# Fitting a nanobody to an acidic, partly greasy surface

How does a protein grip a surface where carboxylates lie beside exposed hydrocarbon? Polar groups need partners to replace their water, while nonpolar groups need a close fit. This is the problem posed by our target, a peptidase inhibitor family I36 protein from Streptomyces.

Target sequence: ALVAAALGLVMLQDAPSAEAAQGYERCPIGHACFFSERDGQGEMCGWYDDEEDWQKGIIVCDWGRDSAPRSAVNNGYQGDPLDDVQYYRGAAYEEPLGCLQSNEARNLSPVAVRSLKWLPDC

Starting nanobody: QVQLVESGGGLVQAGGSLRLSCAASGRPISEYDTGWFRQAPGKERDIVAAIERVGGFTYYADSVKGRFTISRDNAKNTVYLQMNSLKPEDTAVYYCNAEKRGRGSDSTEDSWGQGTQVTVSS

Folding the sequences together gives this model.
């Protein structure tokens, strides 16, 4: 979030660039999305529900077989009971890597991600 | 438990079109992620296209992008696969699958239709 402070030092999180904001806008409401490039760029995979294995089932992340995601956004509904998302290196929620709070977007270390789970809090 | 019945398969010449239907009963199809898989003789069953229950987010295998379109009609409780520019390589039994996931500790529910044969002649 931004605070319009006329004179003070901006100690708030910087707003994303216009390019990054446009990249992240591709993530449908209610989803957490991961991108093959930084700043919401490149190929996208999105998840509305828990996903035990990005490479199995109906909703898969095909590019994720060969590439680590480089950015992510949690565009989940604010106020849902489970609105934060923890992501994992392994399938079946093994080896936690990080957690995105509601409305959080950030660049990621280039480590493979294989599963994710929605949580009430990070 | 949702029950699924595929229809619309048949014999078609290369370059032709078919529309497959997956009629659901017992439960609203809107509760499920749904997708089309196909299996050619001697091959694994592979995902072709998927549509999420929420928001209508879609996924397509690279081999069908631009030629196939998945869609859903919640009022008719039916998911469709429009297949254009068909190739002999598209010959397979096509299966509809409905998968119900969730957030937290929900069980995954998974139902398959019986399949419909698509044969593309040269």
């Amino acid at each position: 979030a931004l605070v319009a402070a006329a004179l003070g030092l901006v100690m708030l999180q910087d707003a994303p660039s216009a390019e990054a904001a446009q990249g992240y806008e591709r993530c449908p409401i209610g989803h957490a999305c991961f991108f093959s490039e930084r700043d919401g760029q490149g190929e996208m995979c999105g998840w509305y529900d828990d996903e035990e294995d990005w490479q199995k089932g109906i909703i898969v992340c095909d590019w994720g077989r060969d590439s680590a995601p480089r950015s992510a956004v949690n565009n989940g509904y604010q106020g849902d009971p489970l609105d934060d998302v923890q992501y994992y290196r392994g399938a079946a929620y093994e080896e936690p890597l990080g957690c995105l709070q509601s409305n959080e977007a950030r660049n990621l270390s280039p480590v493979a991600v294989r599963s994710l789970k929605w949580l009430p809090d990070c | 438990q949702v029950q699924l019945v595929e229809s619309g398969g048949g014999l078609v010449q290369a370059g032709g079109s078919l529309r497959l239907s997956c009629a659901a009963s017992g439960r609203p199809i809107s509760e499920y992620d749904t997708g089309w898989f196909r299996q050619a003789p001697g091959k694994e069953r592979d995902i072709v296209a998927a549509i999420e229950r929420v928001g209508g987010f879609t996924y397509y295998a690279d081999s069908v992008k631009g030629r196939f379109t998945i869609s859903r009609d919640n009022a008719k409780n039916t998911v469709y696969l429009q297949m254009n520019s068909l190739k002999p390589e598209d010959t397979a039994v096509y299966y509809c699958n409905a998968e119900k996931r969730g957030r937290g500790s929900d069980s995954t529910e998974d139902s398959w239709g019986q399949g419909t044969q698509v044969t593309v002649s040269s």

The site includes the target's acidic D49, D50, E51 and D80 and its hydrophobic I58, I59, L82 and W118. Numbering runs sequentially along each chain, not by an antibody scheme. Each mutant is compared with the parent sequence, the best design so far. All structures and binding effects here are computed predictions, not measurements.

## 1. F57I

Q: Binder F57, in CDR2, rests on target P28 and M44. Is predicted binding increased, decreased or unchanged by F57I?

A: Increased, so F57I enters the parent sequence. Isoleucine keeps P28 but loses M44, and binder E52 leaves target I59. A smaller hydrophobe may fit more easily, though the contacts do not explain the gain.

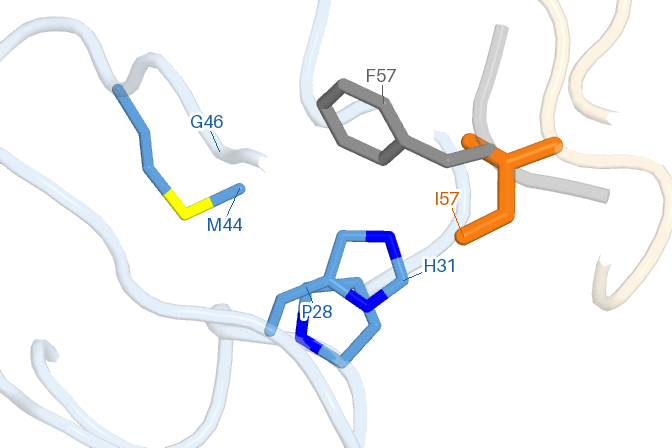
F57I near target P28, H31, M44 and G46, with the old side chain gray, the new one orange and target residues blue. These views use one predicted model apiece and draw its polar contacts as dashes; the text goes by what most predictions agree on, which may be fewer bonds.

## 2. R103T

Q: Binder R103, in CDR3, hydrogen-bonds to the target backbone at G30, Y48 and L82, forms a salt bridge with D80, and lies against L82 and W118. Would R103T be preferred over the parent sequence?

A: No, the parent is predicted to bind far better. Threonine makes no lasting contact, and binder G102 loses its backbone bond to target D50. Threonine is probably too short to replace arginine.

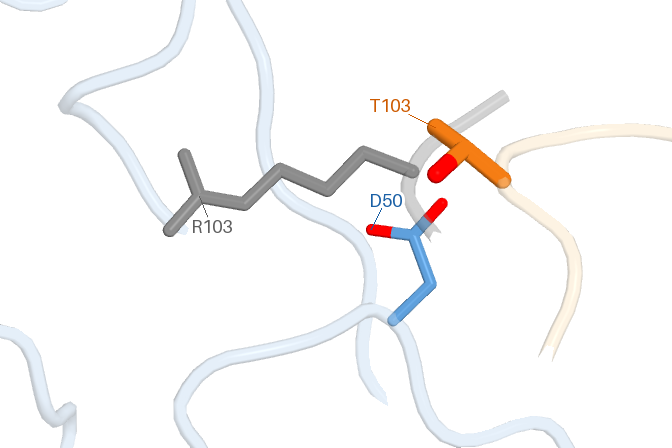
R103T near target D50, with the old binder overlaid on the new pose.

## 3. Y59E

Q: Binder Y59, in CDR2, leans on target I59. What is the likely effect of Y59E?

A: Likely no real difference in binding, so tyrosine stays. Glutamate finds no steady partner, while binder I47 meets target I58. The ring's contact seems dispensable here.

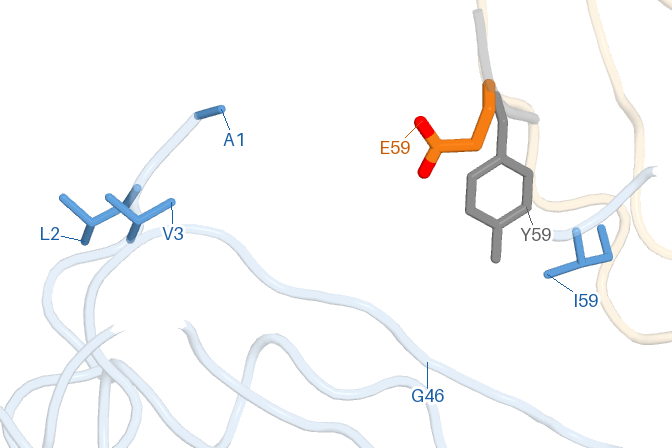
Y59E with target A1, L2, V3, G46 and I59.

## 4. G35P

Q: Binder G35, in CDR1, only grazes target I58. How would you classify the predicted effect of G35P on binding?

A: Greatly decreased. Proline packs against I58, but binder N97 loses its contact there. Proline restricts the backbone and removes an amide hydrogen, which may cost more than the packing returns.

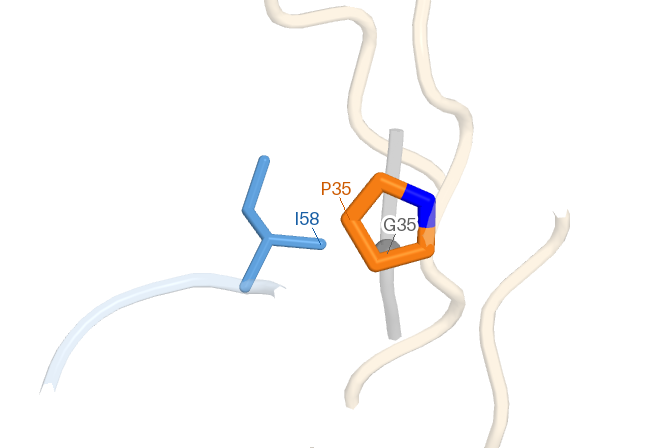
G35P beside target I58.

## 5. R101K

Q: Binder R101, in CDR3, forms a salt bridge with target E51. Would R101K be the better binder?

A: No, neither is predicted to bind better. Lysine preserves the bridge and touches target D49, as suits a conservative exchange. The parent keeps arginine.

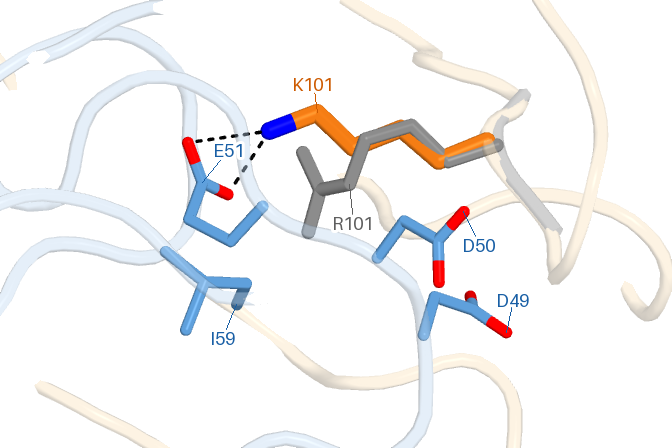
R101K among target D49, D50, E51 and I59.

## 6. R103M

Q: Binder R103 combines polar bonds with packing on target L82 and W118. What is R103M likely to do?

A: Likely a large loss in binding. Methionine retains the packing but loses the backbone hydrogen bonds and the bridge to target D80. A new bridge from binder D106 to target K117 does not rescue it. Arginine's polar tip appears to be crucial.

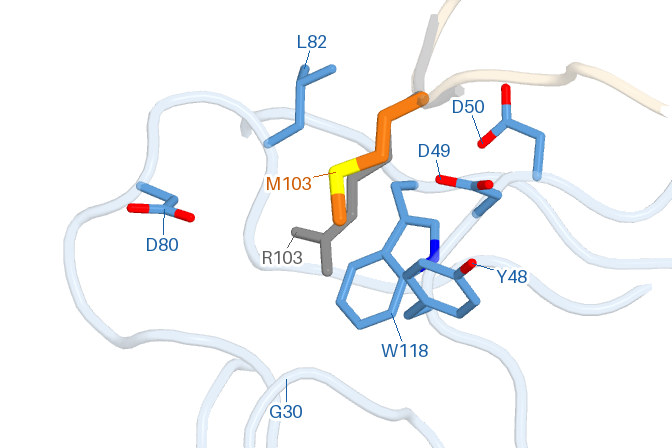
R103M with target G30, Y48, D80, L82 and W118.

## 7. G102I

Q: Binder G102, in CDR3, bonds backbone to backbone with target D50. Does G102I raise predicted binding, lower it or leave it unchanged?

A: It lowers it. The bond disappears, and isoleucine merely brushes target D49 and D50. A branched side chain probably hinders the loop's close approach.

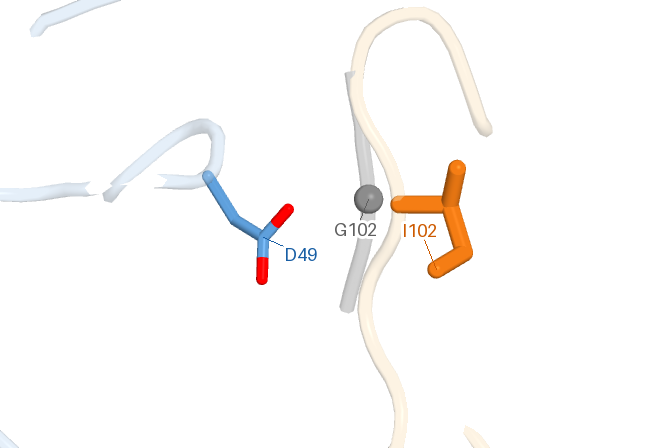
G102I next to target D49.

## 8. G104K

Q: The backbone of binder G104, also in CDR3, hydrogen-bonds to target D50. Would G104K be favored over the parent sequence?

A: No, the parent is expected to bind better. Lysine keeps that bond and reaches target L82, but binder G102 loses its bond to D50. The loop may need glycine's conformational freedom.

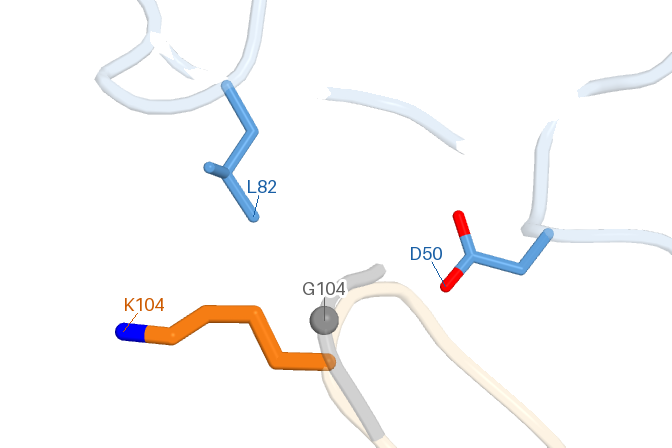
G104K with target D50 and L82.

## 9. S105V

Q: Binder S105, next along CDR3, scarcely meets target D50. What is the likely result of S105V?

A: Likely no real shift in binding, and serine remains. Valine is just as peripheral, so its hydrocarbon presumably has little to cover.

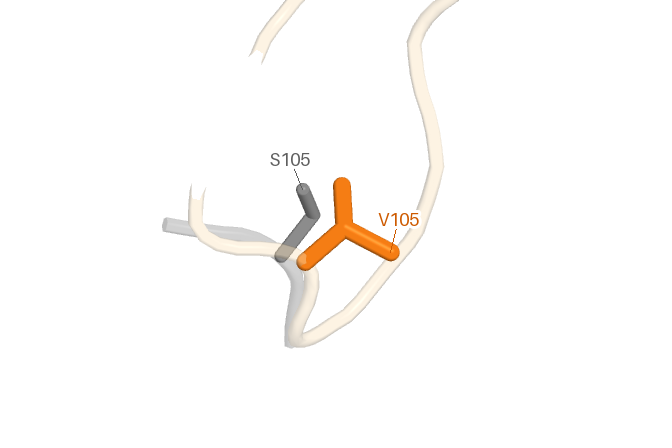
S105V, with no target residue close enough to draw.

## 10. D33I

Q: Binder D33, in CDR1, touches target I58 and sits near the like charge of target D49. With D33I, is predicted binding increased, decreased or unchanged?

A: Decreased. Isoleucine removes the like-charge pairing and packs on target I58 and I59. Both look helpful, so the contacts leave this loss unexplained.

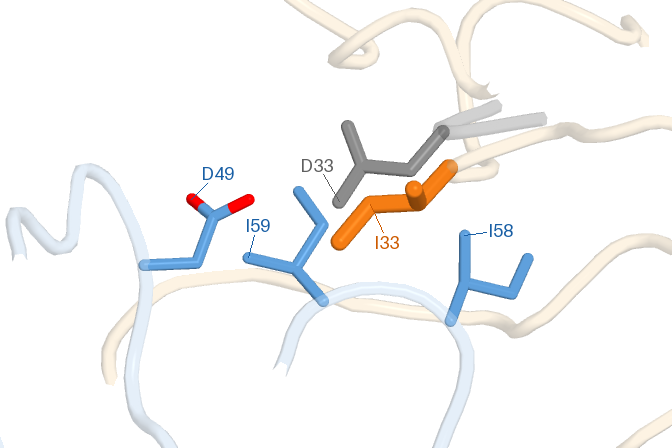
D33I with target D49, I58 and I59.

## 11. R101T

Q: Binder R101 pairs its charge with target E51. Would R101T engage the target better than the parent sequence does?

A: No, the two are predicted to bind about equally, and arginine stays. Threonine gives up the bridge and rests on target D50. Since both lysine and threonine are tolerated, the bridge probably adds little.

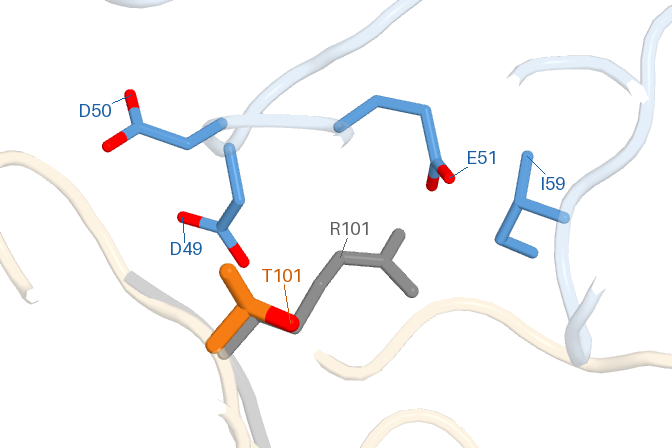
R101T near target D49, D50, E51 and I59.

## 12. E52D

Q: Binder E52, in CDR2, hydrogen-bonds to target H31. What is the likely effect of E52D?

A: Likely a gain in binding, and E52D joins F57I in the parent sequence. Aspartate keeps the bond and packs on target I59. Binder R53 now touches target D49, binder I57 reaches target G46, and binder Y59 shifts from target I59 to D62. The shorter acid may let CDR2 settle closer.

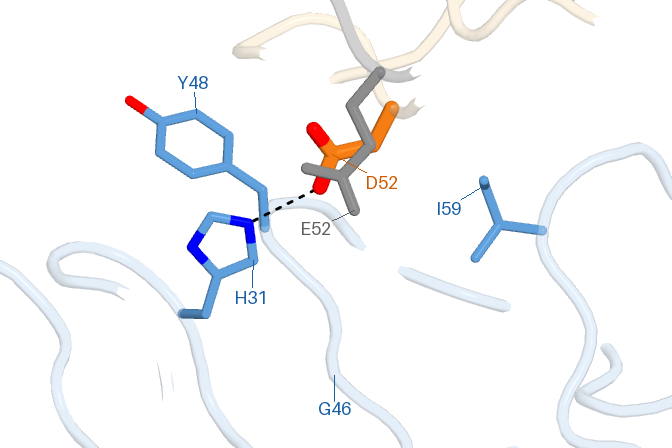
E52D with target H31, G46, Y48 and I59.

## 13. R103E

Q: Binder R103 bridges to target D80 amid its backbone bonds and packing. Classify the predicted effect of R103E on binding.

A: Decreased. Glutamate holds no steady contact, and the bond from binder G102 to target D50 goes too. A carboxylate cannot donate hydrogen bonds as arginine does, and D80 probably repels it.

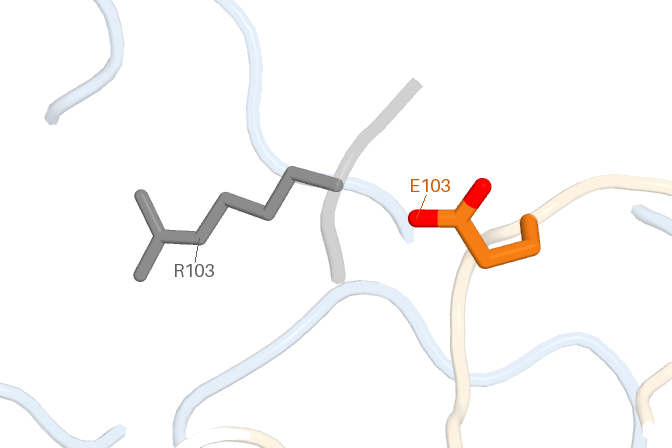
R103E, with the old binder overlaid on the new pose and no target residue close enough to draw.

## 14. R103Y

Q: Binder R103 lies against target L82 and W118 while bonding to nearby polar groups. Would R103Y be preferred?

A: No, the parent is predicted to bind better. Tyrosine loses those contacts and only skims target E52. A rigid ring with a hydroxyl apparently cannot mimic arginine's flexible stem and charged tip.

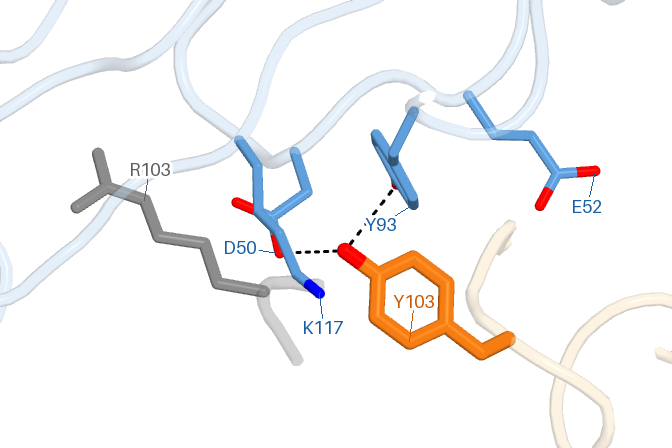
R103Y with target D50, E52, Y93 and K117, the old binder overlaid on the new pose.

## 15. S105G

Q: Binder S105 makes only glancing contact with target D50. What is S105G likely to do?

A: Likely nothing much to binding, so the parent stands. Glycine also just grazes D50. Together with valine, it suggests that this side chain matters little.

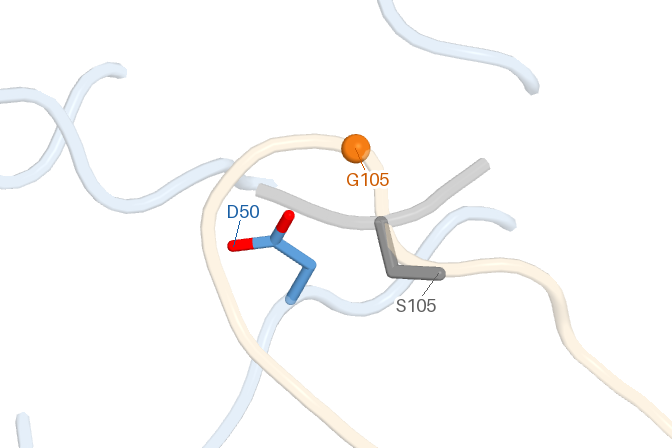
S105G near target D50.

## 16. R103L

Q: Binder R103 touches nonpolar L82 and W118 on the target, along with D80 and the backbone. Is predicted binding increased, decreased or unchanged by R103L?

A: Decreased. Leucine finds no lasting partner, and binder G102 again loses its bond to target D50. As with methionine, hydrophobicity alone seems insufficient.

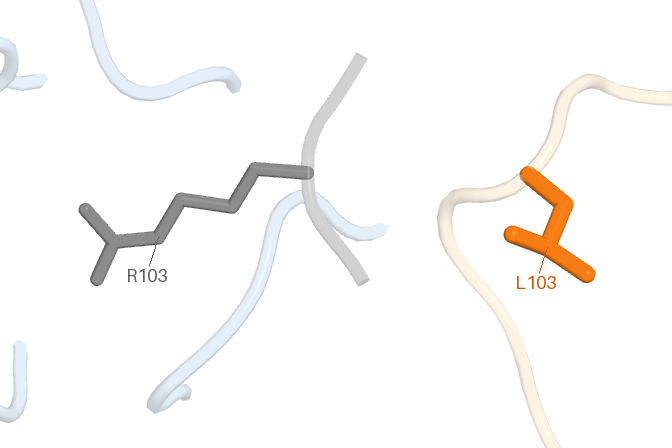
R103L, with the old binder overlaid on the new pose and no target residue near enough to show.

## 17. G104L

Q: Binder G104 bonds through its backbone to target D50. Would G104L be chosen over the parent sequence?

A: No, the parent is expected to bind better. Leucine packs on target L82 but forfeits the bond. Lysine and leucine each cost the loop a hold on D50, suggesting that bulk here distorts it.

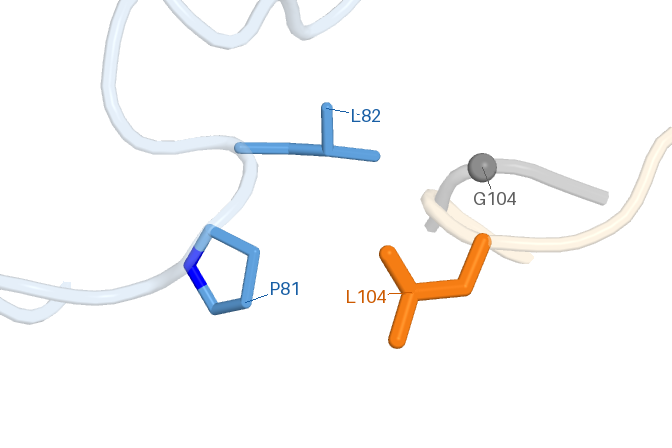
G104L with target P81 and L82, the old binder overlaid on the new pose.

## 18. Y59E

Q: In the current parent sequence, binder Y59 packs against and hydrogen-bonds to target D62. What is the likely effect of Y59E?

A: Likely a gain in binding, and the change is kept. Glutamate lies along target I59 and hydrogen-bonds to the backbone of V60, while binder I57 also reaches target I59. Mutant 3 made the same change without benefit, and its parent differed only in lacking E52D. That change may position CDR2 so that glutamate finds a partner.

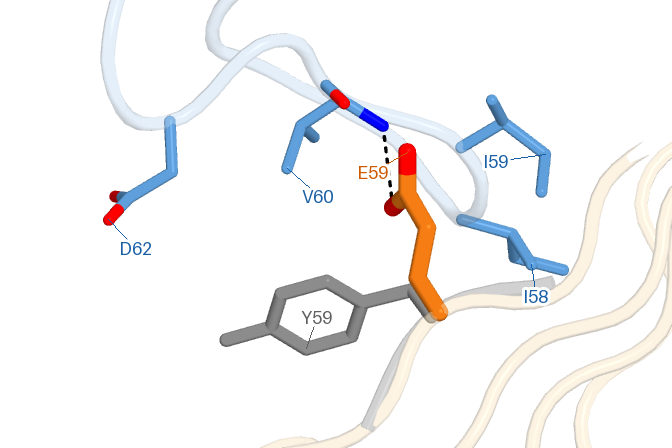
Y59E with target I58, I59, V60 and D62.

## What this target wants

The best design, F57I+E52D+Y59E, has a confidently modelled interface and is predicted to bind far better than the start.

Final nanobody: QVQLVESGGGLVQAGGSLRLSCAASGRPISEYDTGWFRQAPGKERDIVAAIDRVGGITEYADSVKGRFTISRDNAKNTVYLQMNSLKPEDTAVYYCNAEKRGRGSDSTEDSWGQGTQVTVSS

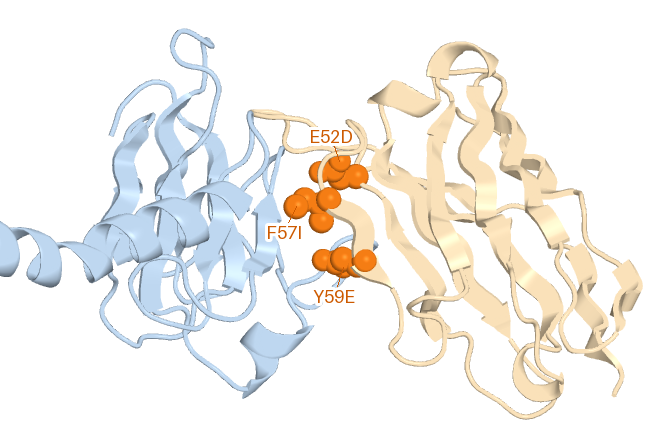
The final complex, with the target pale blue, the binder pale orange and the side chains that differ from the start as orange spheres.

The predictions favor arginine at binder position 103, where it bonds to the target backbone, pairs with target D80 and packs on L82 and W118. Every replacement tried does worse. They also favor glycines at 102 and 104, whose backbones hold target D50. Binder positions 101 and 105 tolerate the alternatives tested.

In CDR2, the predictions favor a compact hydrophobe at 57 against target P28, a short acid at 52 facing target H31 and, alongside that acid, glutamate at 59 reaching the backbone of target V60. Binder R53 and V54 cover target Y48, with R53 also pairing with D49, and binder I47, A50, N97 and E99 surround target I58, although none of these positions was varied.

The changes to avoid, on these predictions, are replacing binder R103, adding bulk to its flanking glycines, and placing proline at 35 or isoleucine at 33. Extra hydrophobic contact does not by itself improve predicted binding here.